The target is a DUF1433 domain-containing protein from Staphylococcus epidermidis.

Target sequence: MKRKSQKQNIMMNKKKITLFLKYNMKDFRGIKFTEHKRNQMGNFVFKGYVNDDKNKNFTATAYHDDDYQFEGTIGWSEGLSELEKVDLKSVSEIKKEEKNKKDEN

Starting nanobody, numbered sequentially along the chain: QVQLQESGGGLVQAGGSLRLSCAASGRTSSTRGMGWFRQAPGKEREFVAAVSLSRGKTYYADSVKGRFTISRDNAKNTVFLQMNSLKPEDTAVYYCAGAGGNGILRYGGLYDYWGKGTQVTVSS

Predicted complex (target, then binder):
Amino acid sequence: MKRKSQKQNIMMNKKKITLFLKYNMKDFRGIKFTEHKRNQMGNFVFKGYVNDDKNKNFTATAYHDDDYQFEGTIGWSEGLSELEKVDLKSVSEIKKEEKNKKDEN
Amino acid sequence: QVQLQESGGGLVQAGGSLRLSCAASGRTSSTRGMGWFRQAPGKEREFVAAVSLSRGKTYYADSVKGRFTISRDNAKNTVFLQMNSLKPEDTAVYYCAGAGGNGILRYGGLYDYWGKGTQVTVSS
Repeated sequence: MKRKSQKQNIMMNKKKITLFLKYNMKDFRGIKFTEHKRNQMGNFVFKGYVNDDKNKNFTATAYHDDDYQFEGTIGWSEGLSELEKVDLKSVSEIKKEEKNKKDEN
Repeated sequence: QVQLQESGGGLVQAGGSLRLSCAASGRTSSTRGMGWFRQAPGKEREFVAAVSLSRGKTYYADSVKGRFTISRDNAKNTVFLQMNSLKPEDTAVYYCAGAGGNGILRYGGLYDYWGKGTQVTVSS
């Protein structure tokens, strides 16, 4: 039967990580993914940096158990922490807020 | 490589107060955040409060805002949870947790280190 390709799954997770960083970081100007590898548990780990600055880097682990929503599984360097907005939200919270706004309108 | 030890739990009447302490030892210089979670019998573990060690910002679950205060000793690797106006629904085992990286501190998946827990029981 049909299943999503590994490339499709990688692309979808990169989009979620990008959404997270764009929403939560001030002055977001871009993202570069430097690697994606499976860890010992078989989960993909994504690494990269933002704003063309390797000191503003992140690591994100995609867990099947939470349907790849990155519930607390995106971490970042002190360089990137300097760009944090005041109220940080997870991917699922961002998506829920966007759905609630649409339903109200 | 970080060990966490909670203390200060116990039995208290509703409306009372307790102060929990969490002492960290080991390679504590790599710790970026510390938090408190709790688990009542038959329930999932839930977020209570956290503090970013790099930025000093604090976070609270809605159910404890205004009643609980998280703080830290800047000179020591110790974090405190002052719990006031306690209610029977605050009854739980309270866990201290430490995170090695920056992230969203209310999510338990961020935390690499966990204490054994301390029981808090609030009688009516």

All the structures and binding outcomes here are computed, and none has been measured.

## Variant 1: Gly103Leu

Gly103Leu, in the nanobody's CDR3, is flagged as probably binding more loosely than the starting design. The glycine only grazes the target's Ile74, Trp76 and Leu88, and with leucine the complex has no reliable pose. Those hydrophobic neighbours might seem to invite a larger residue, but the loop may need glycine's small size or backbone freedom.

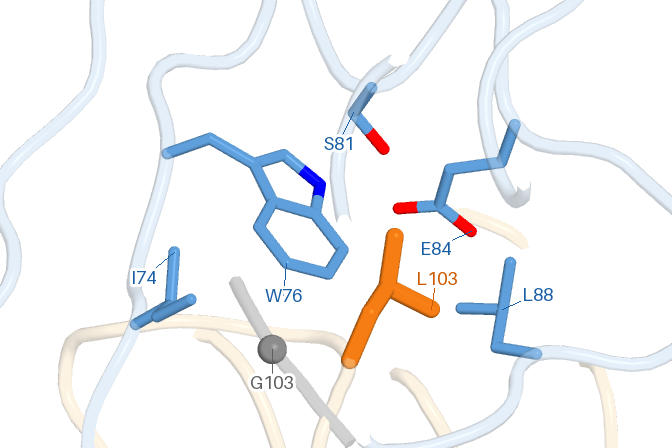
Gly103Leu laid onto the earlier pose near Ile74, Trp76 and Leu88, with the old side chain gray, the new one orange and target residues blue. The close-ups each come from a single predicted structure, whose polar contacts are dashed; the text counts only contacts that most of the models share.

## Variant 2: Ile104Asn

With Ile104Asn, next along CDR3, predicted affinity is lower than for the starting design. The isoleucine rests against the target's Phe20, Leu88 and Lys89, whereas the asparagine variant cannot be placed with confidence. A small amide is plausibly a poor partner for that largely nonpolar surface.

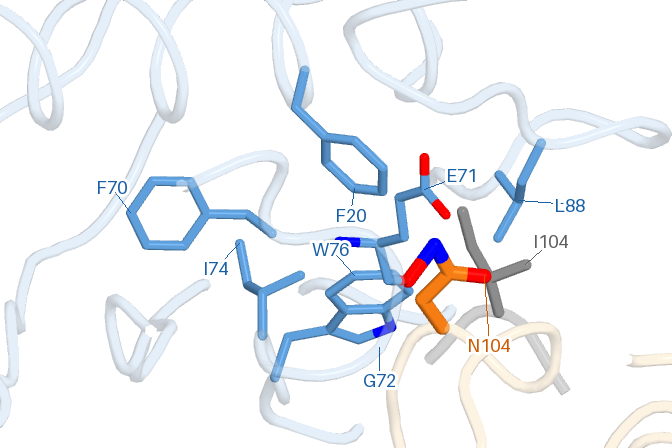
Ile104Asn with the target's Phe20, Ile74, Trp76 and Leu88.

## Variant 3: Arg55Thr

In the Arg55Thr variant, the modelled association is weaker than in the starting design. This CDR2 arginine lies against the target's Glu82, and no dependable pose emerges with threonine. The substitution gives up both reach and positive charge beside an acidic helix, and either could matter.

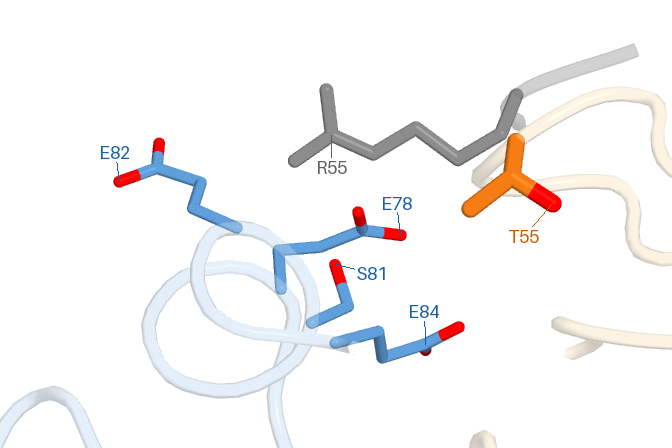
Arg55Thr with the target's Glu78, Ser81, Glu82 and Glu84.

## Variant 4: Asn102Trp

Predicted affinity following Asn102Trp turns out lower. This CDR3 asparagine pairs its backbone with that of the target's Trp76, makes a further hydrogen bond to that backbone, and packs against Trp76 and Ser81. Tryptophan leaves the pose uncertain, perhaps because its ring cannot fit where the two main chains come so close. The starting design remains the best so far.

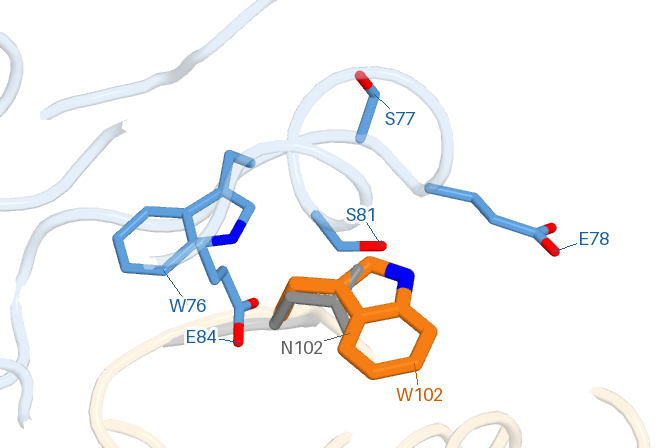
Asn102Trp with the target's Trp76, Ser77, Glu78 and Ser81.

## Variant 5: Gly101Trp and Gly109Asp

Computed binding with Gly101Trp and Gly109Asp, both in CDR3, far surpasses that of the starting design. Gly101 has no persistent contact, but tryptophan settles onto the target's Thr59, Gly75 and Trp76. A target glycine leaves the face of its strand exposed, which suits a flat ring. Position 109 changes less, from brushing the target's Gly72 to brushing Gly72 and Thr73.

The contacts point toward the tryptophan, though this variant cannot separate the two substitutions. Both are carried forward.

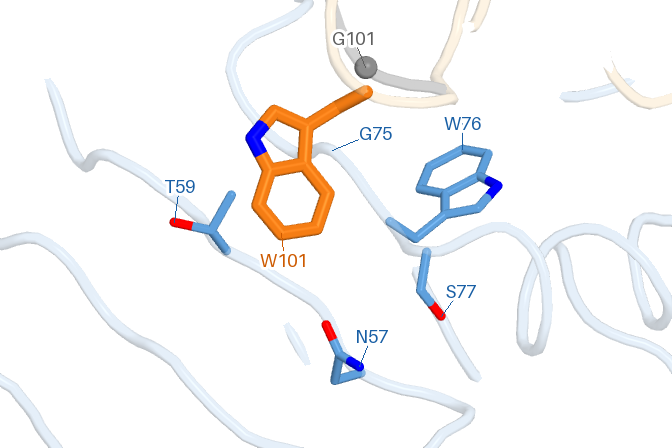
Gly101Trp with the target's Thr59, Gly75 and Trp76.

## Variant 6: Gly100Pro

Gly100Pro is predicted to lower affinity relative to the best design so far. Neither residue holds a contact with the target from this CDR3 position. Elsewhere, the nanobody's Ser54 and Asn102 gain hydrogen bonds to the target's Ser81 and Glu78, respectively, and Ile104 meets the target's Gly72. These gains do not explain the decline, although proline may constrain the loop unfavorably just before Trp101.

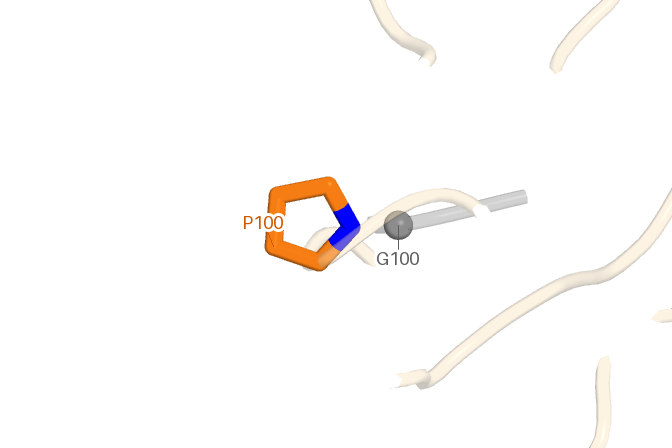
Gly100Pro, with no target residue close enough to be drawn.

## Variant 7: Gly33Leu

Gly33Leu, in CDR1, comes out as probably tighter than the best design so far. Neither glycine nor leucine steadily touches the target, so any effect is presumably indirect, perhaps through support for the neighbouring loops.

The nanobody's Ser54 and Asn102 gain hydrogen bonds to the target's Glu78, and Arg55 now packs on the target's Ser81. Asn102 also gives up hydrogen bonds to the backbone of the target's Trp76 and Ser77, while keeping its main-chain pairing with Trp76. Leu33 is carried forward.

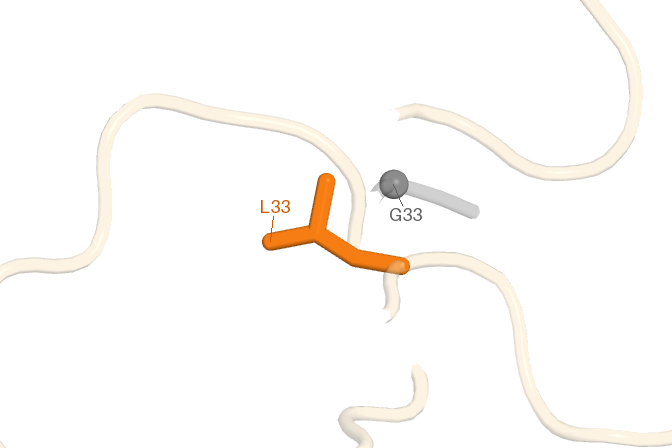
Gly33Leu, with no target residue near enough to appear.

## Variant 8: Leu110Pro

For Leu110Pro, computed affinity is much lower than for the best design so far. This CDR3 leucine packs against the target's Tyr63 and Thr73, and the proline variant finds no convincing pose. Proline is nonpolar too, but it is shorter and restricts the backbone, so it probably cannot cover the same patch.

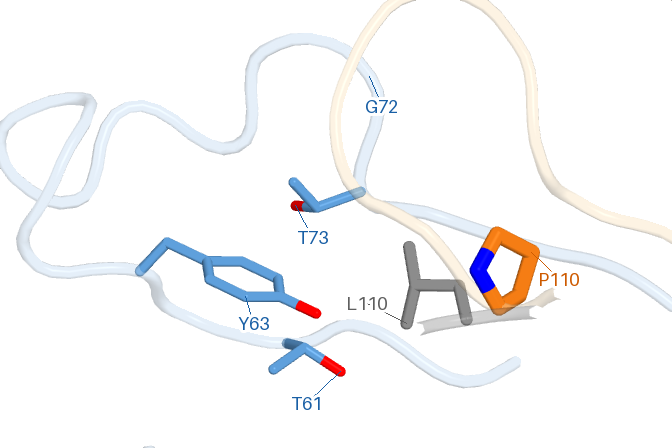
Leu110Pro laid onto the earlier pose near the target's Tyr63 and Thr73.

## Variant 9: Gly103Trp and Leu110Gly

With Gly103Trp and Leu110Gly together, the modelled association is far weaker, and the pose is unresolved. One substitution adds bulk where glycine skims the target's Ile74 and Trp76. The other removes the side chain covering the target's Tyr63 and Thr73. Each echoes an earlier loss at the same position, but their shares cannot be told apart.

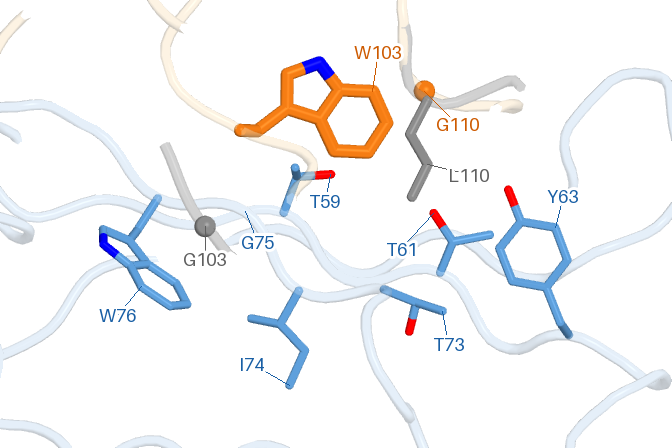
Gly103Trp and Leu110Gly laid onto the earlier pose near the target's Tyr63, Thr73, Ile74 and Trp76.

## Variant 10: Trp101Thr

Affinity after Trp101Thr is predicted to fall. In the best design so far, the tryptophan spreads across the target's Asn57, Phe58, Thr59, Gly75, Trp76 and Ser77. Threonine offers a hydrogen bond to the Trp76 backbone instead, and the nanobody's Asn102 stops packing on Trp76.

The nanobody's Ile104 gains packing on the target's Phe20 and backbone hydrogen bonds with Thr73 and Ile74. Evidently these do not repay the loss of the broad aromatic surface.

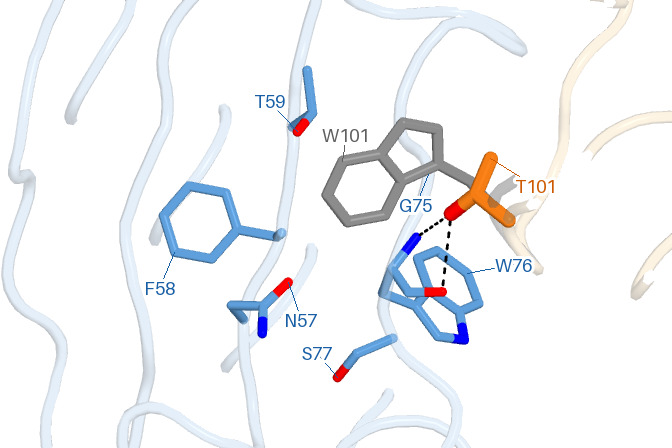
Trp101Thr with the target's Asn57, Phe58, Thr59, Gly75, Trp76 and Ser77.

## Variant 11: Trp101Gly

Modelled binding by the Trp101Gly variant trails far behind the best design so far. With no side chain to lie across the target's strands around Thr59 and Gly75, no trustworthy pose remains. This reversion keeps Asp109 and Leu33, so it isolates the tryptophan and shows how heavily the prediction depends on it.

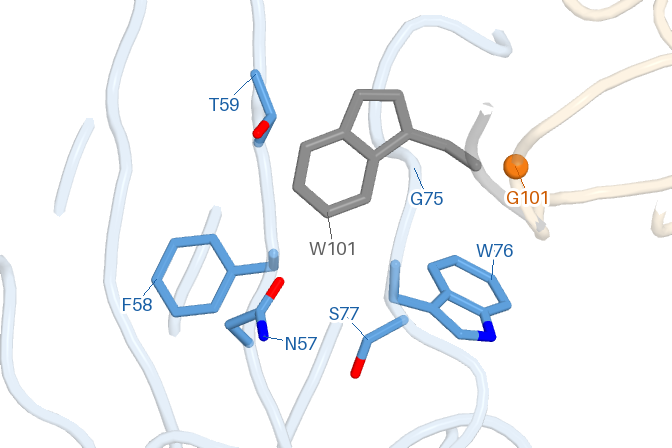
Trp101Gly with the target's Asn57, Thr59, Gly75 and Trp76.

## Variant 12: Ile104His

Ile104His is predicted to enhance affinity over the best design so far. By now the isoleucine packs only on the target's Leu88, and histidine trades that for glancing contact with Gly72, Thr73, Ile74 and Trp76.

Such light contacts do not account for the gain. Asparagine fared worse here in the starting design, so polarity alone is an unlikely explanation, though the ring's shape may suit the loop. His104 is carried forward.

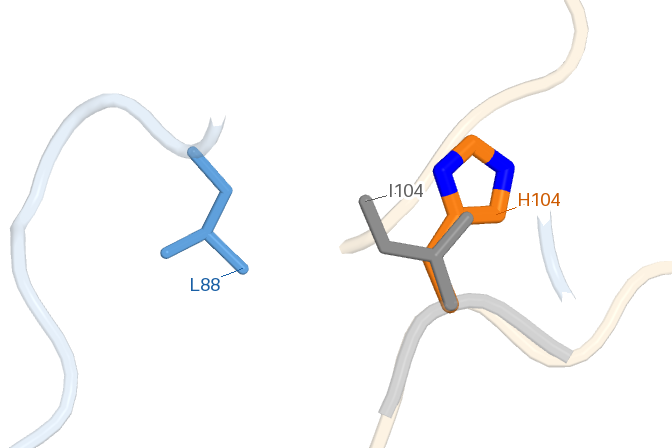
Ile104His with the target's Leu88.

## Variant 13: Arg55Tyr and Gly103Pro

The pair Arg55Tyr and Gly103Pro is flagged as probably much looser than the best design so far. Arg55 hydrogen-bonds to the backbone of the target's Ser81 and packs against Ser81 and Glu82, while Gly103 lightly touches the target's Ile74 and Trp76. The variant has no well-defined pose. Losing the positive charge or stiffening CDR3 could each be responsible.

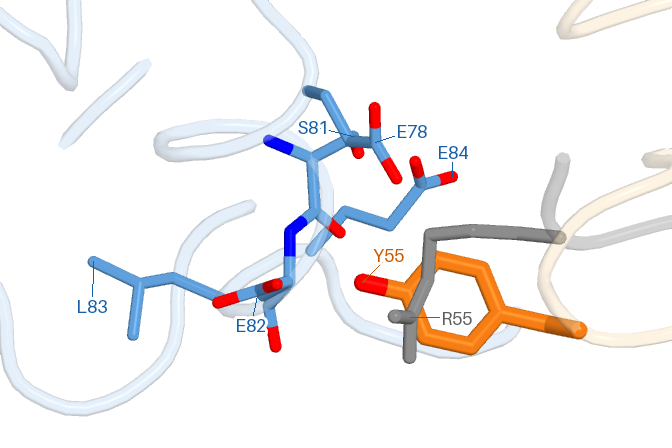
Arg55Tyr with the target's Glu78, Ser81, Glu82 and Glu84.

## Variant 14: Tyr59Asn

Tyr59Asn, in CDR2, gives a much lower predicted affinity. The nanobody's tyrosine hydrogen-bonds to the target's Glu84, whereas asparagine makes no lasting contact, probably because it is too short.

The change also spreads to CDR3, where Trp101 loses the target's Asn57 and Arg106 loses its packing and backbone hydrogen bond with the target's Glu71. New hydrogen bonds from Lys57 and His104 to the backbone of the target's Lys85 and Ile74, respectively, apparently do not compensate.

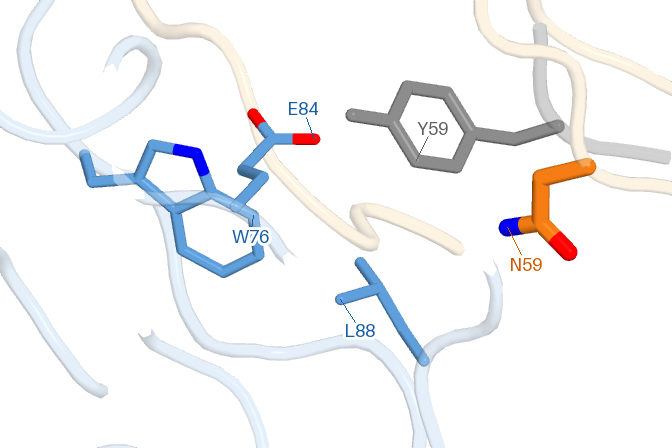
Tyr59Asn with the target's Trp76, Glu84 and Leu88.

## Variant 15: Tyr59Ser

In the Tyr59Ser variant, the computed interaction is far weaker than in the best design so far, and the nanobody cannot be positioned reliably. Serine keeps a hydroxyl but holds it close to the backbone. Together with the asparagine result, this suggests that tyrosine's ring matters, both as bulk and as a spacer carrying the hydroxyl out to the target's Glu84.

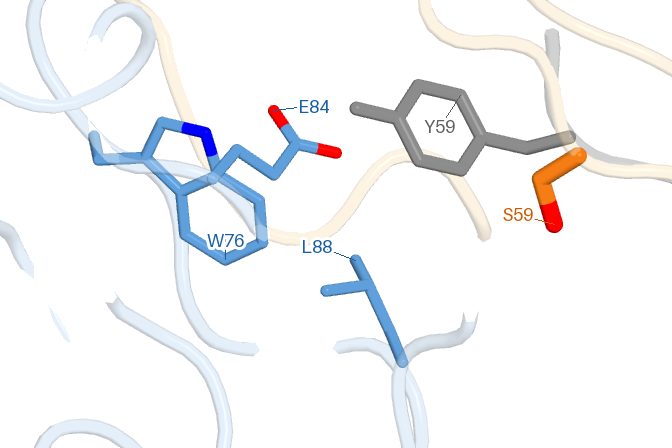
Tyr59Ser laid onto the earlier pose near the target's Trp76, Glu84 and Leu88.

## Variant 16: Asn102Pro

Following Asn102Pro, predicted affinity drops sharply. The asparagine pairs with the backbone of the target's Trp76, hydrogen-bonds to Glu78 and packs on Ser81, and with proline the pose is in doubt. Proline has neither a backbone NH nor a polar side chain. Since tryptophan also lost ground, the site seems to favor a compact residue that can hydrogen-bond.

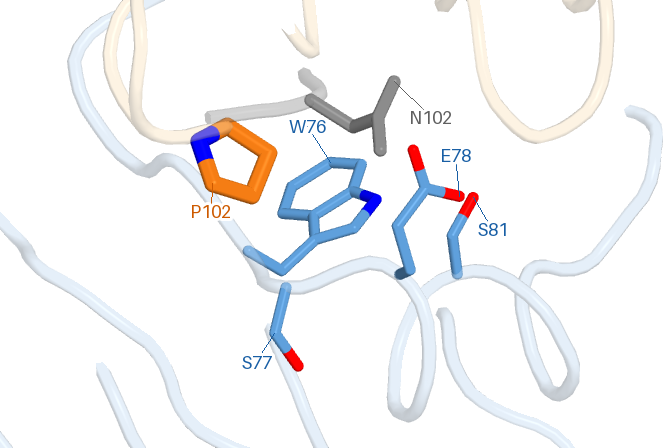
Asn102Pro laid onto the earlier pose near the target's Trp76, Glu78 and Ser81.

## Variant 17: Ser54Gln

Predicted binding by the Ser54Gln variant resembles that of the best design so far. The CDR2 serine hydrogen-bonds to the target's Glu78, while glutamine packs against it. The nanobody's Arg32 loses its salt bridge to Glu78, and Lys57 gains a hydrogen bond to the backbone of the target's Lys85. These exchanges may roughly cancel, and serine is retained.

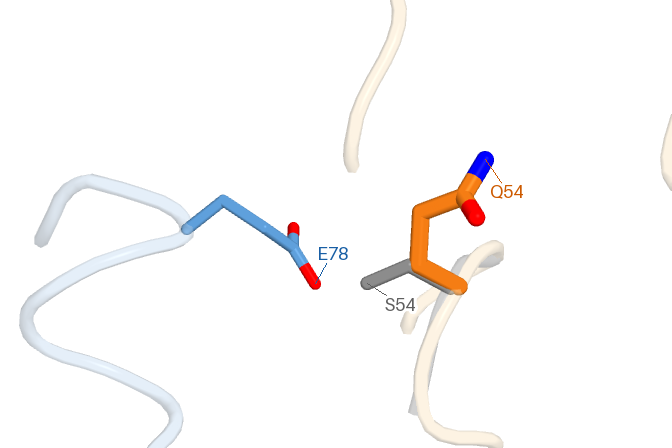
Ser54Gln with the target's Glu78.

## What the target wants

The best design overall is variant 12, which carries Gly33Leu, Gly101Trp, Ile104His and Gly109Asp. It is predicted to bind far better than the starting design, with a confidently modelled interface.

Final sequence: QVQLQESGGGLVQAGGSLRLSCAASGRTSSTRLMGWFRQAPGKEREFVAAVSLSRGKTYYADSVKGRFTISRDNAKNTVFLQMNSLKPEDTAVYYCAGAGWNGHLRYGDLYDYWGKGTQVTVSS

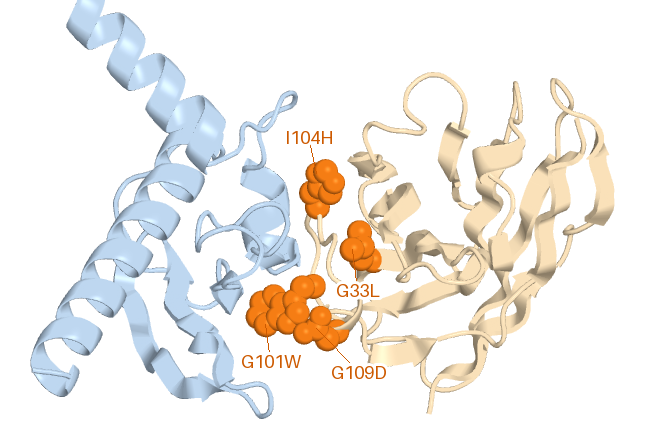
The final complex, with the target pale blue, the nanobody pale orange and the side chains that differ from the start as orange spheres.

The predictions favor a broad aromatic side chain at nanobody position 101, lying across the target's strands at Asn57 to Thr59 and Gly75 to Trp76. Beside it, they favor a compact, polar Asn102, paired with the target's backbone, and glycine at 103. Further along CDR3, Leu110 supplies nonpolar packing on the target's Tyr63 and Thr73. Tyr107 shares that patch, Asp109 meets Met41 and Tyr63, and Arg106 holds Glu71 and Gly72, although none of these three was tested alone.

On the acidic side of the site, the models favor long basic residues and hydrogen-bond donors. The nanobody's Arg32 and Ser54 engage the target's Glu78, Arg55 lies on Ser81 and Glu82, and Lys57 and Tyr59 reach Glu84. Position 54 also tolerates glutamine. Leu33 and His104 are favored despite little or no direct contact.

The predictions argue against shrinking Tyr59, Trp101 or Leu110, replacing Arg55 with the neutral residues tried, adding bulk at 102 or 103, and putting proline at the CDR3 positions tested.